# Side-chain substitutions in a minibinder against holo-[acyl-carrier-protein] synthase

A site made mostly of β-strands poses a mixed chemical problem: a binder must cover nonpolar side chains while accommodating the polar and charged groups among them. Here, a 66-residue minibinder faced such a surface on holo-[acyl-carrier-protein] synthase from Planctomycetota. All structures and binding effects were model predictions, and experiments might show otherwise.

Target sequence: MAIVAVGTEIVQCARIAQMIQQHGEQFLERVFTAAEIDHCAQRPDATGHFSRRWAAKQAVFKALRCHRRGVSWTDIEIATHPSEGPTIELHGIAADLAEEAEIDAIHLSLGGCRTQAIAYVVLCD

Starting binder: MKLYIKLQAIFEIGGKKVKLYSIYDEEEEIVYLAIVIDDKSAVIKSPDDKTYLLKNAKELFSKFSD

A model of the two together, with the target as the first chain:
């Protein structure tokens, strides 16, 4: 197993709050899967949860070199598990790109503070 | 400007140690993120998307620590 790519992202939570306020459900459904929305919207500090997932999607998008390939943001899903931390699940064109690049594992770390969300991803073959 | 470095996580992947750092200012704003692999190479991301490649982790600390 070798490291083939890395990605990071810093997101201002206020920007996500602004997008939600201005566009509401239309913004959420374009960017997040139904499972992600269900998870994030029910929690205290929903904006923080959405922001961390946006940071993760951006970090993966950059590391996988998804620009101009037709990848949807919902192709990059942050899955939540009761017994472990969040993981990345790829769908659609993003999954095809990962297979093409022989990516076998993605390591995800989320974090931040009250005003910012951060994500790190490490792509391995 | 005085910057602070926080270790966020360590992974071991294929016998290599991967360390994840955040770098923040005196107002607790995160201004850089760094991924250090095997204490040899580092990728530093700034808010303006500049990327720095460093020879080793010691350079990270000398660049951003007091």
């Amino acid at each position: 197993m070798a490291i083939v790519a890395v990605g990071t992202e810093i997101v201002q939570c206020a920007r996500i709050a602004q997008m939600i306020q201005q566009h509401g459900e239309q913004f959420l459904e374009r960017v997040f899967t139904a499972a992600e929305i269900d998870h994030c919207a029910q929690r205290p500090d929903a904006t923080g949860h959405f922001s961390r997932r946006w940071a993760a999607k951006q970090a993966v998008f950059k590391a996988l070199r998804c620009h101009r390939r037709g990848v949807s943001w919902t192709d990059i899903e942050i899955a939540t598990h009761p017994s472990e931390g969040p993981t990345i699940e790829l769908h659609g064109i993003a999954a095809d790109l990962a297979e093409e690049a022989e990516i076998d594992a993605i390591h995800l770390s989320l974090g931040g503070c009250r005003t910012q969300a951060i994500a790190y991803v490490v792509l391995c073959d | 400007m005085k910057l602070y470095i926080k270790l966020q996580a360590i992974f071991e992947i294929g016998g290599k140690k991967v360390k994840l750092y955040s770098i923040y200012d005196e107002e607790e704003e995160i201004v850089y993120l760094a991924i250090v692999i095997d204490d040899k190479s580092a990728v530093i991301k700034s808010p303006d998307d500049k990327t720095y490649l460093l020879k080793n982790a010691k350079e990270l600390f000398s660049k951003f620590s007091d």

Each variant was made from and compared with the parent sequence, the best design up to that point. Residues belong to the binder unless assigned to the target.

## 1. V18→M and Y32→W

The V18→M, Y32→W variant was predicted to bind far worse, and the starting design remained the parent sequence. V18, in strand 2, had grazed target I3 and V122, whereas methionine rested against target I3. Either ring at position 32 only skimmed target I10. These modest changes did not explain the loss.

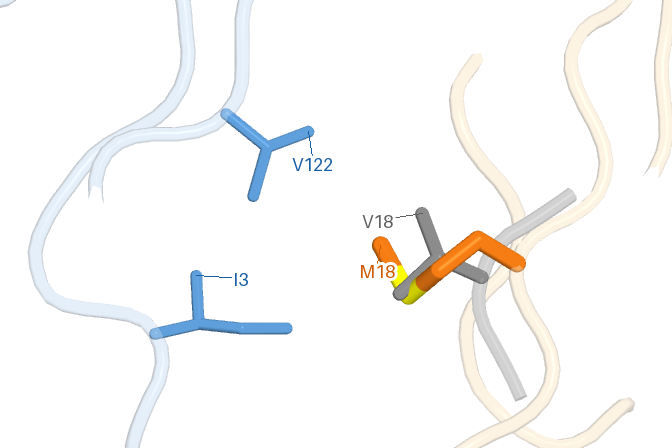
V18→M beside target I3 and V122, with the old side chain gray, the new one orange and target residues blue. Dashes in these pictures mark polar contacts in a single prediction; only those that persist from model to model count as bonds in the text.

## 2. Q8→K and L33→A

Q8→K with L33→A left predicted binding about the same and was not retained. In strand 1, lysine traded contact with target Y120 for a hydrogen bond to the target L110 backbone. In strand 3, alanine lost target E9 but still met target T8, I10, I118 and Y120. New contacts by F11 and I30 may have compensated.

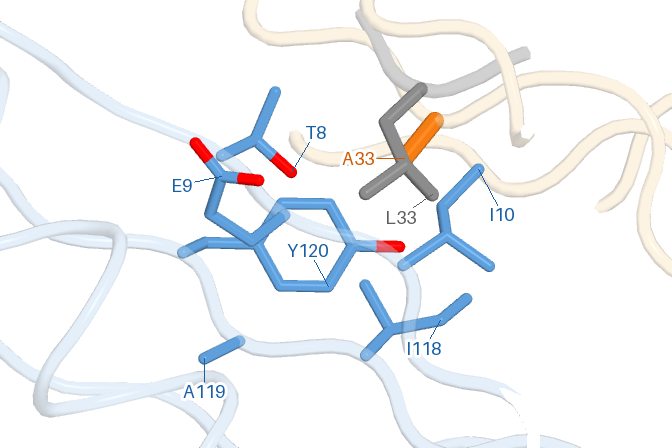
L33→A among target T8, E9, I10, I118 and Y120.

## 3. A9→N and K45→E

Together, A9→N and K45→E were predicted to boost binding, and this variant became the parent sequence. Asparagine in strand 1 hydrogen-bonded to target S109, which alanine had scarcely reached. In strand 4, glutamate replaced a like-charge pairing with target K62 by a salt bridge, although it lay near the negative target E9. F11 also gained contacts with target L108, S109 and V122. Either substitution could have supplied the benefit.

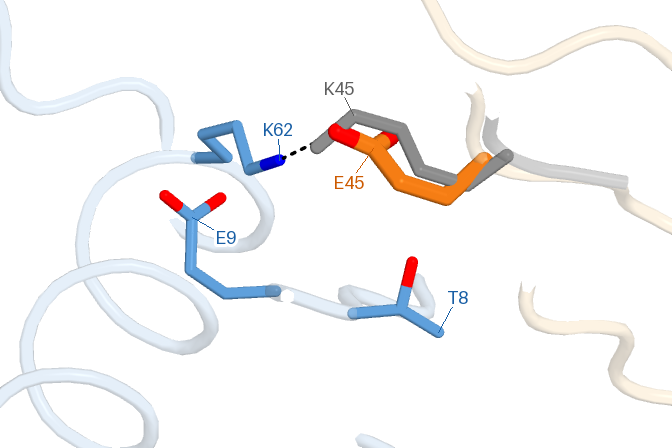
K45→E near target T8, E9 and K62.

## 4. L20→S and I30→N

By the model, L20→S with I30→N made binding far less likely. Serine in strand 2 still touched target Y120. Loop residue N30 kept the backbone hydrogen bond to target Q116 and added another bond to it, but surrendered isoleucine's packing against target I10, Q116 and I118. The added polar contact probably could not repay the lost nonpolar burial.

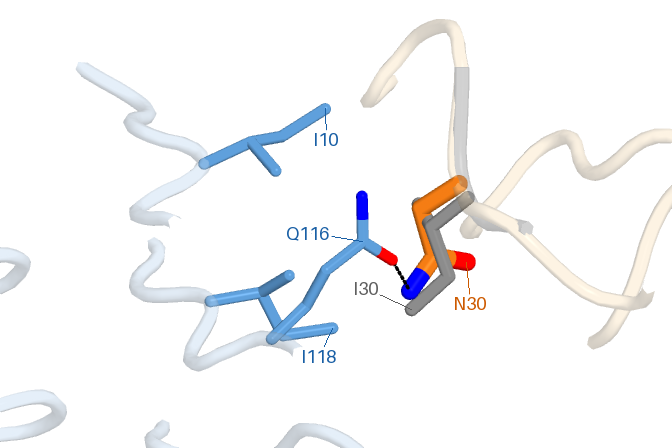
I30→N beside target I10, Q116 and I118.

## 5. E28→R and A34→V

The variant carrying E28→R and A34→V was predicted to bind about as well as the parent sequence, which was kept. Before and after, loop position 28 only brushed target Q116, and position 34 in strand 3 only brushed target Y120, consistent with peripheral roles.

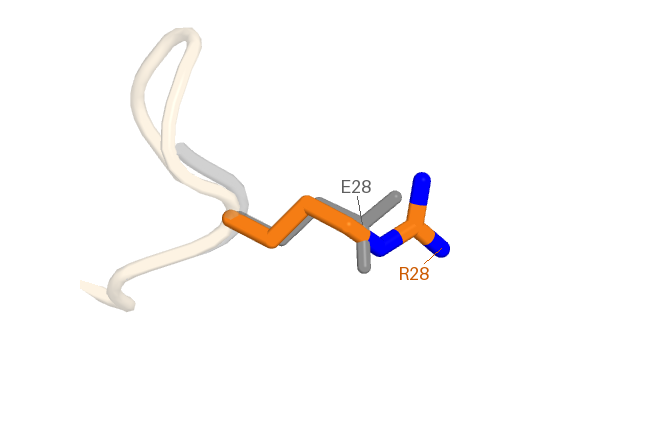
E28→R, with no target residue close enough to be drawn.

## 6. L20→M and I30→S

L20→M and I30→S were predicted to diminish binding greatly. Methionine preserved contact with target Y120 and also reached target S109. Serine, however, made no lasting contact, losing both the packing of I30 and its backbone hydrogen bond to target Q116. Release of this loop seemed the likelier cause.

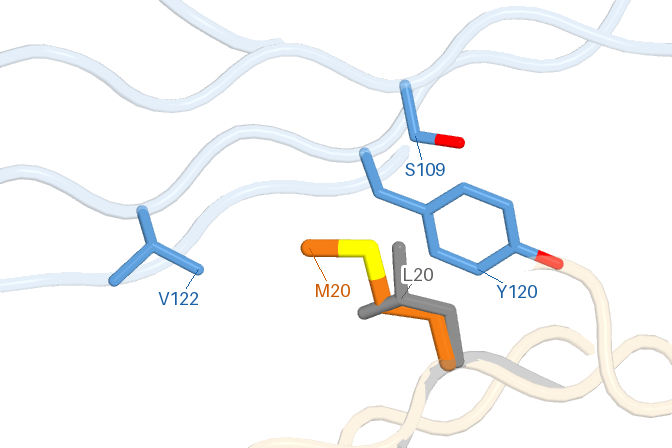
L20→M near target S109, Y120 and V122.

## 7. Q8→K and L33→A

Repeated in the parent sequence containing N9 and E45, Q8→K and L33→A gave a variant predicted to bind worse. K8 lost target I118 and hardly reached target Y120, while A33 kept only target T8 and I10. The hydrogen bond from N9 to target S109 also disappeared, as did F11 contacts with target L108 and S109. A previously neutral pair thus appeared to undo gains from variant 3.

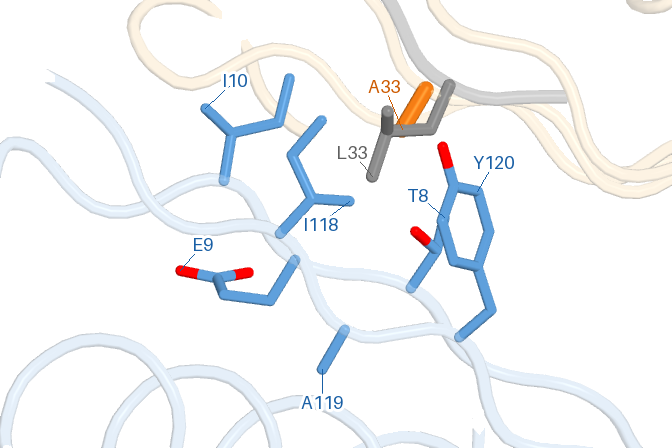
L33→A with target T8, E9, I10, I118 and Y120.

## 8. E28→R and L33→F

With E28→R and L33→F, the design was far less likely to bind, by the model. It could not be placed reliably, so new contacts were unknown. Because R28 had been tolerated in variant 5, suspicion fell on phenylalanine, perhaps too bulky for leucine's place among target T8, E9, I10, I118 and Y120.

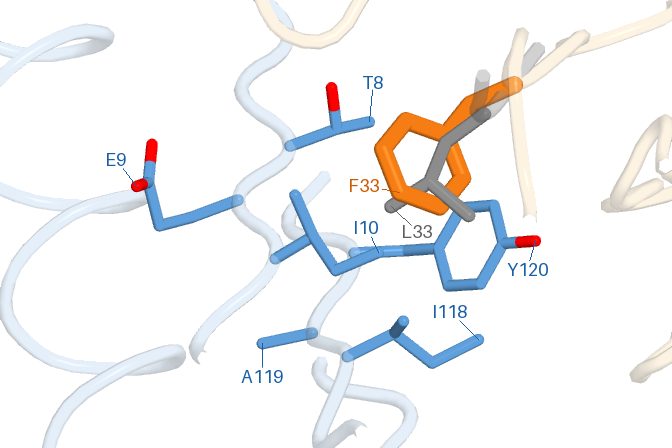
L33→F amid target T8, E9, I10, I118 and Y120.

## 9. V31→W and A34→L

Two strand 3 substitutions, V31→W and A34→L, were predicted to diminish binding sharply, leaving the bound arrangement uncertain. V31 had made only marginal contact with target I10, as had A34 with target Y120. Larger side chains may have crowded the interface or the binder's own fold.

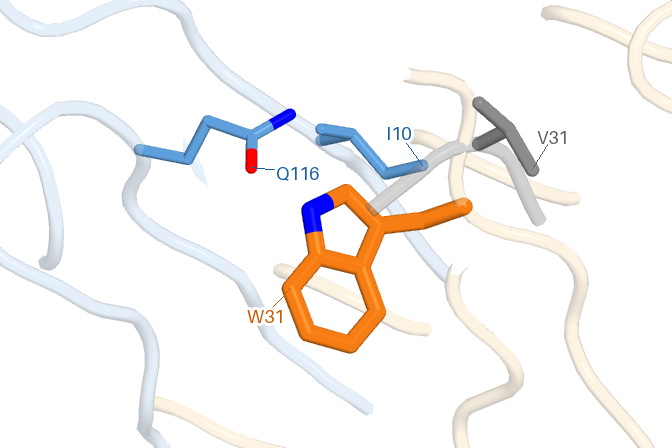
V31→W laid onto the parent sequence's pose, near target I10 and Q116.

## 10. F11→R and E29→R

Predicted binding was essentially unchanged by F11→R and E29→R, and neither was carried forward. In strand 1, F11 had lain against target H107, L108, S109 and V122; arginine instead hydrogen-bonded to target S109 and the target L108 backbone. Loop position 29 lost hydrogen bonds to target Q12 and Q116, and N9 lost its bond to target S109. Gains and losses may have cancelled.

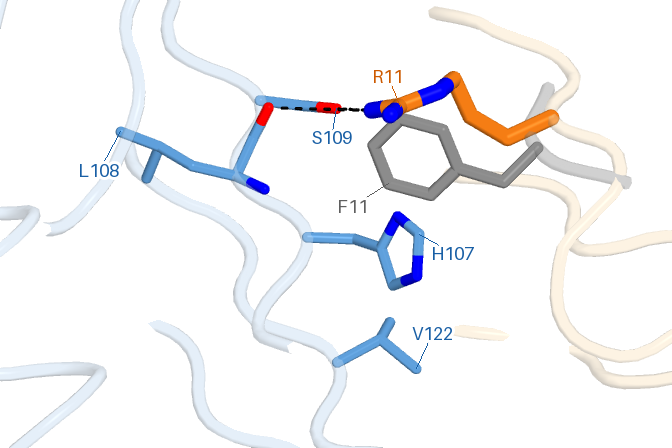
F11→R beside target H107, L108, S109 and V122.

## 11. G14→M and I30→S

The G14→M, I30→S variant was predicted to bind much worse. Loop residue M14 settled against target M1, which I13 ceased to contact. Serine retained the backbone hydrogen bond to target Q116 this time, but again lacked isoleucine's packing, suggesting that the bond alone was insufficient. Replacing a flexible glycine may also have carried a cost.

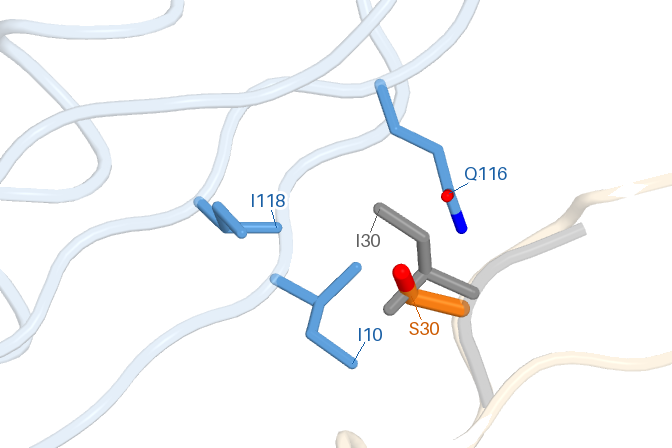
I30→S near target I10, Q116 and I118.

## 12. F11→M and P47→K

F11→M with P47→K made the design more likely to bind, by the model, and both entered the parent sequence. Flexible methionine kept contact with target H107, L108 and S109, though not target V122. Loop residue P47 had made no persistent contact, whereas lysine leaned against target I10, presumably through its methylene chain. I13 meanwhile gained target I3 and lost target M1 and C124. The two contributions could not be separated.

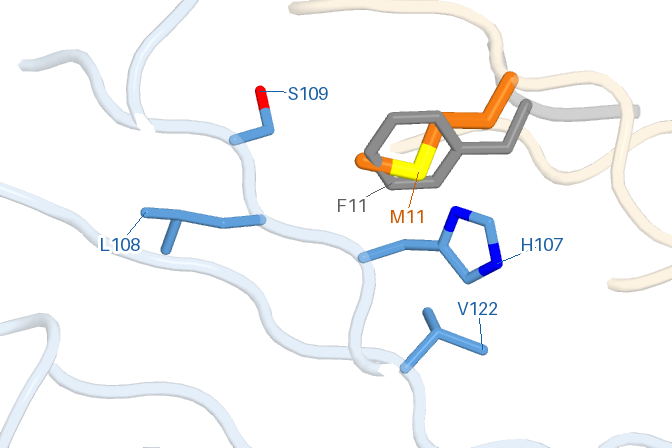
F11→M with target H107, L108, S109 and V122.

## 13. E29→L and V31→Q

Combining E29→L and V31→Q was predicted to diminish binding greatly, and no dependable complex emerged. E29 had only grazed target Q12 and Q116, and V31 had grazed target I10, so the contacts offered little explanation. Together with variant 9, the result hinted at a structural role for V31.

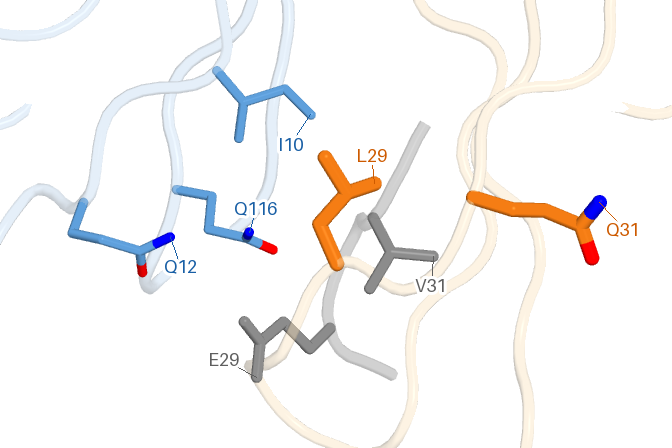
V31→Q and E29→L laid onto the parent sequence's pose, near target I10, Q12 and Q116.

## 14. I13→N and Y21→L

After I13→N and Y21→L, the design was predicted to bind worse. In strand 1, asparagine exchanged packing against target I3, H107 and V122 for a hydrogen bond to the target M1 backbone, and M11 lost target L108 and S109. Position 21 in strand 2 kept its backbone hydrogen bond to target Y120. Uncovering the largely nonpolar patch beneath I13 was a plausible cause.

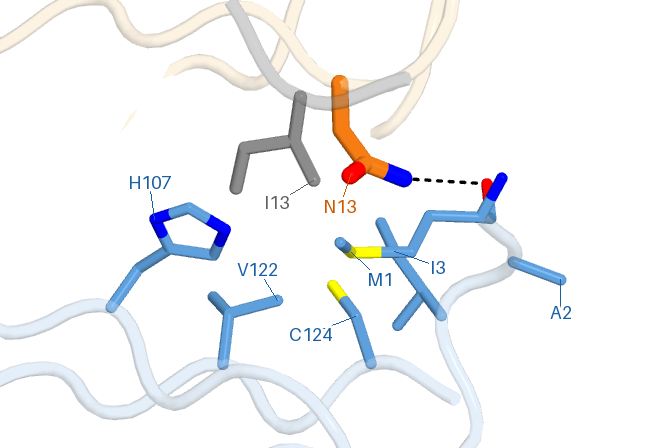
I13→N among target M1, I3, H107, V122 and C124.

## 15. E28→L and I30→M

E28→L and I30→M made no appreciable difference to predicted binding, so the parent sequence stood. L28 had no stable partner on the target. M30 lost target I10 but preserved packing against target Q116 and I118, along with the backbone hydrogen bond. Unlike serine or asparagine, this nonpolar side chain apparently could stand in for isoleucine.

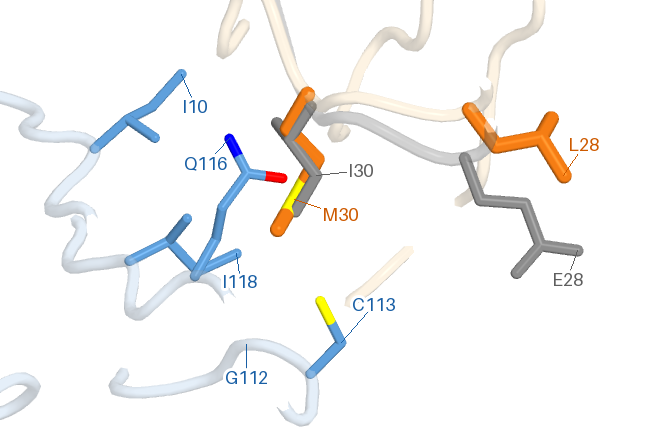
I30→M and E28→L with target I10, G112, C113, Q116 and I118.

## 16. Q8→F and V43→L

By the model, the Q8→F, V43→L variant was less likely to bind. Phenylalanine kept target I118 and Y120 and added target L110 and G111, while position 43 in strand 4 still met target V6. S22 gained a hydrogen bond to target Y120, and M11 lost target L108. The contacts did not clearly account for the decline.

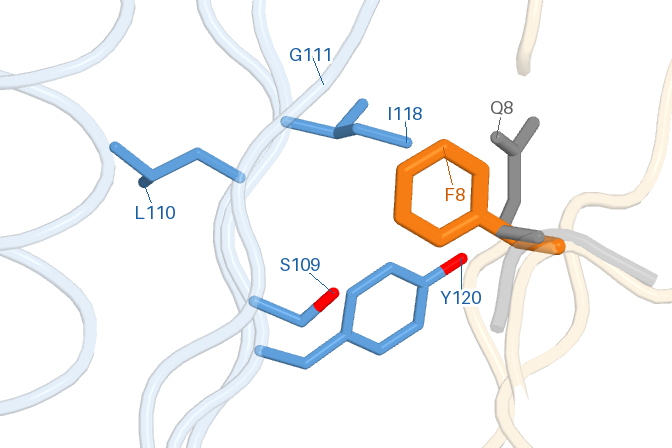
Q8→F near target S109, L110, G111, I118 and Y120.

## 17. I30→N and L33→D

The I30→N, L33→D variant was predicted to bind far worse, with no trustworthy placement on the target. Both original side chains had covered target I10 and I118. Polar replacements probably suited that surface poorly, and aspartate would also have brought a negative charge near target E9.

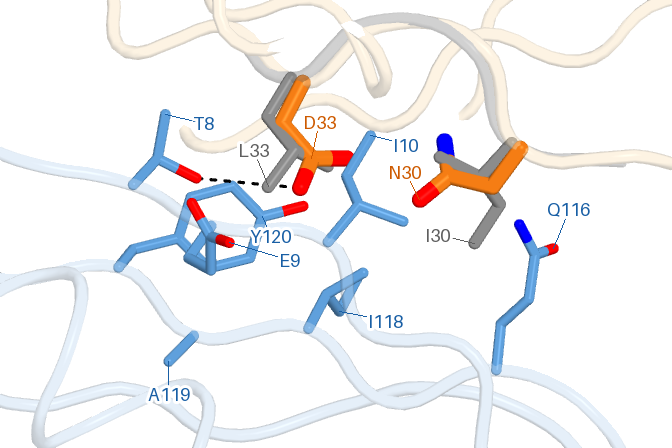
L33→D and I30→N with target T8, E9, I10, Q116, I118 and Y120.

## The resulting design and the target's preferences

Variant 12 was the best overall. It carried A9→N, F11→M, K45→E and P47→K, and was predicted to bind far better than the starting design, with a confidently modelled interface.

Final binder: MKLYIKLQNIMEIGGKKVKLYSIYDEEEEIVYLAIVIDDKSAVIESKDDKTYLLKNAKELFSKFSD

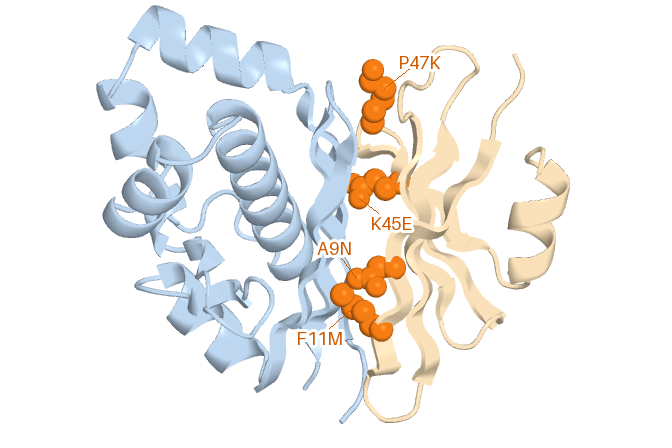
The final complex, with the target pale blue, the binder pale orange and side chains that differ from the start as orange spheres.

The predictions favored a nonpolar center of moderately sized side chains: isoleucine or methionine at position 30 against target Q116 and I118, and leucine at 33 across target T8, I10, I118 and Y120. I13 covered target I3, H107 and V122, while L20, I35, I37 and V43 extended the packing. Backbone hydrogen bonds joined position 21 to target Y120 and position 30 to target Q116.

Around this center, the favored design kept glutamine at 8 and placed asparagine at 9 by target S109, methionine at 11 over target H107–S109, glutamate at 45 opposite target K62, and lysine at 47 along target I10. Because substitutions came in pairs, these individual preferences remained inferences.

The predictions argued against small polar residues at 30, asparagine at 13, aromatic or acidic residues at 33, and replacing V31. They also cautioned against trading packing at 13 or 30 for a hydrogen bond, and against assuming that a substitution tolerated in one background, such as L33→A, would be tolerated in another.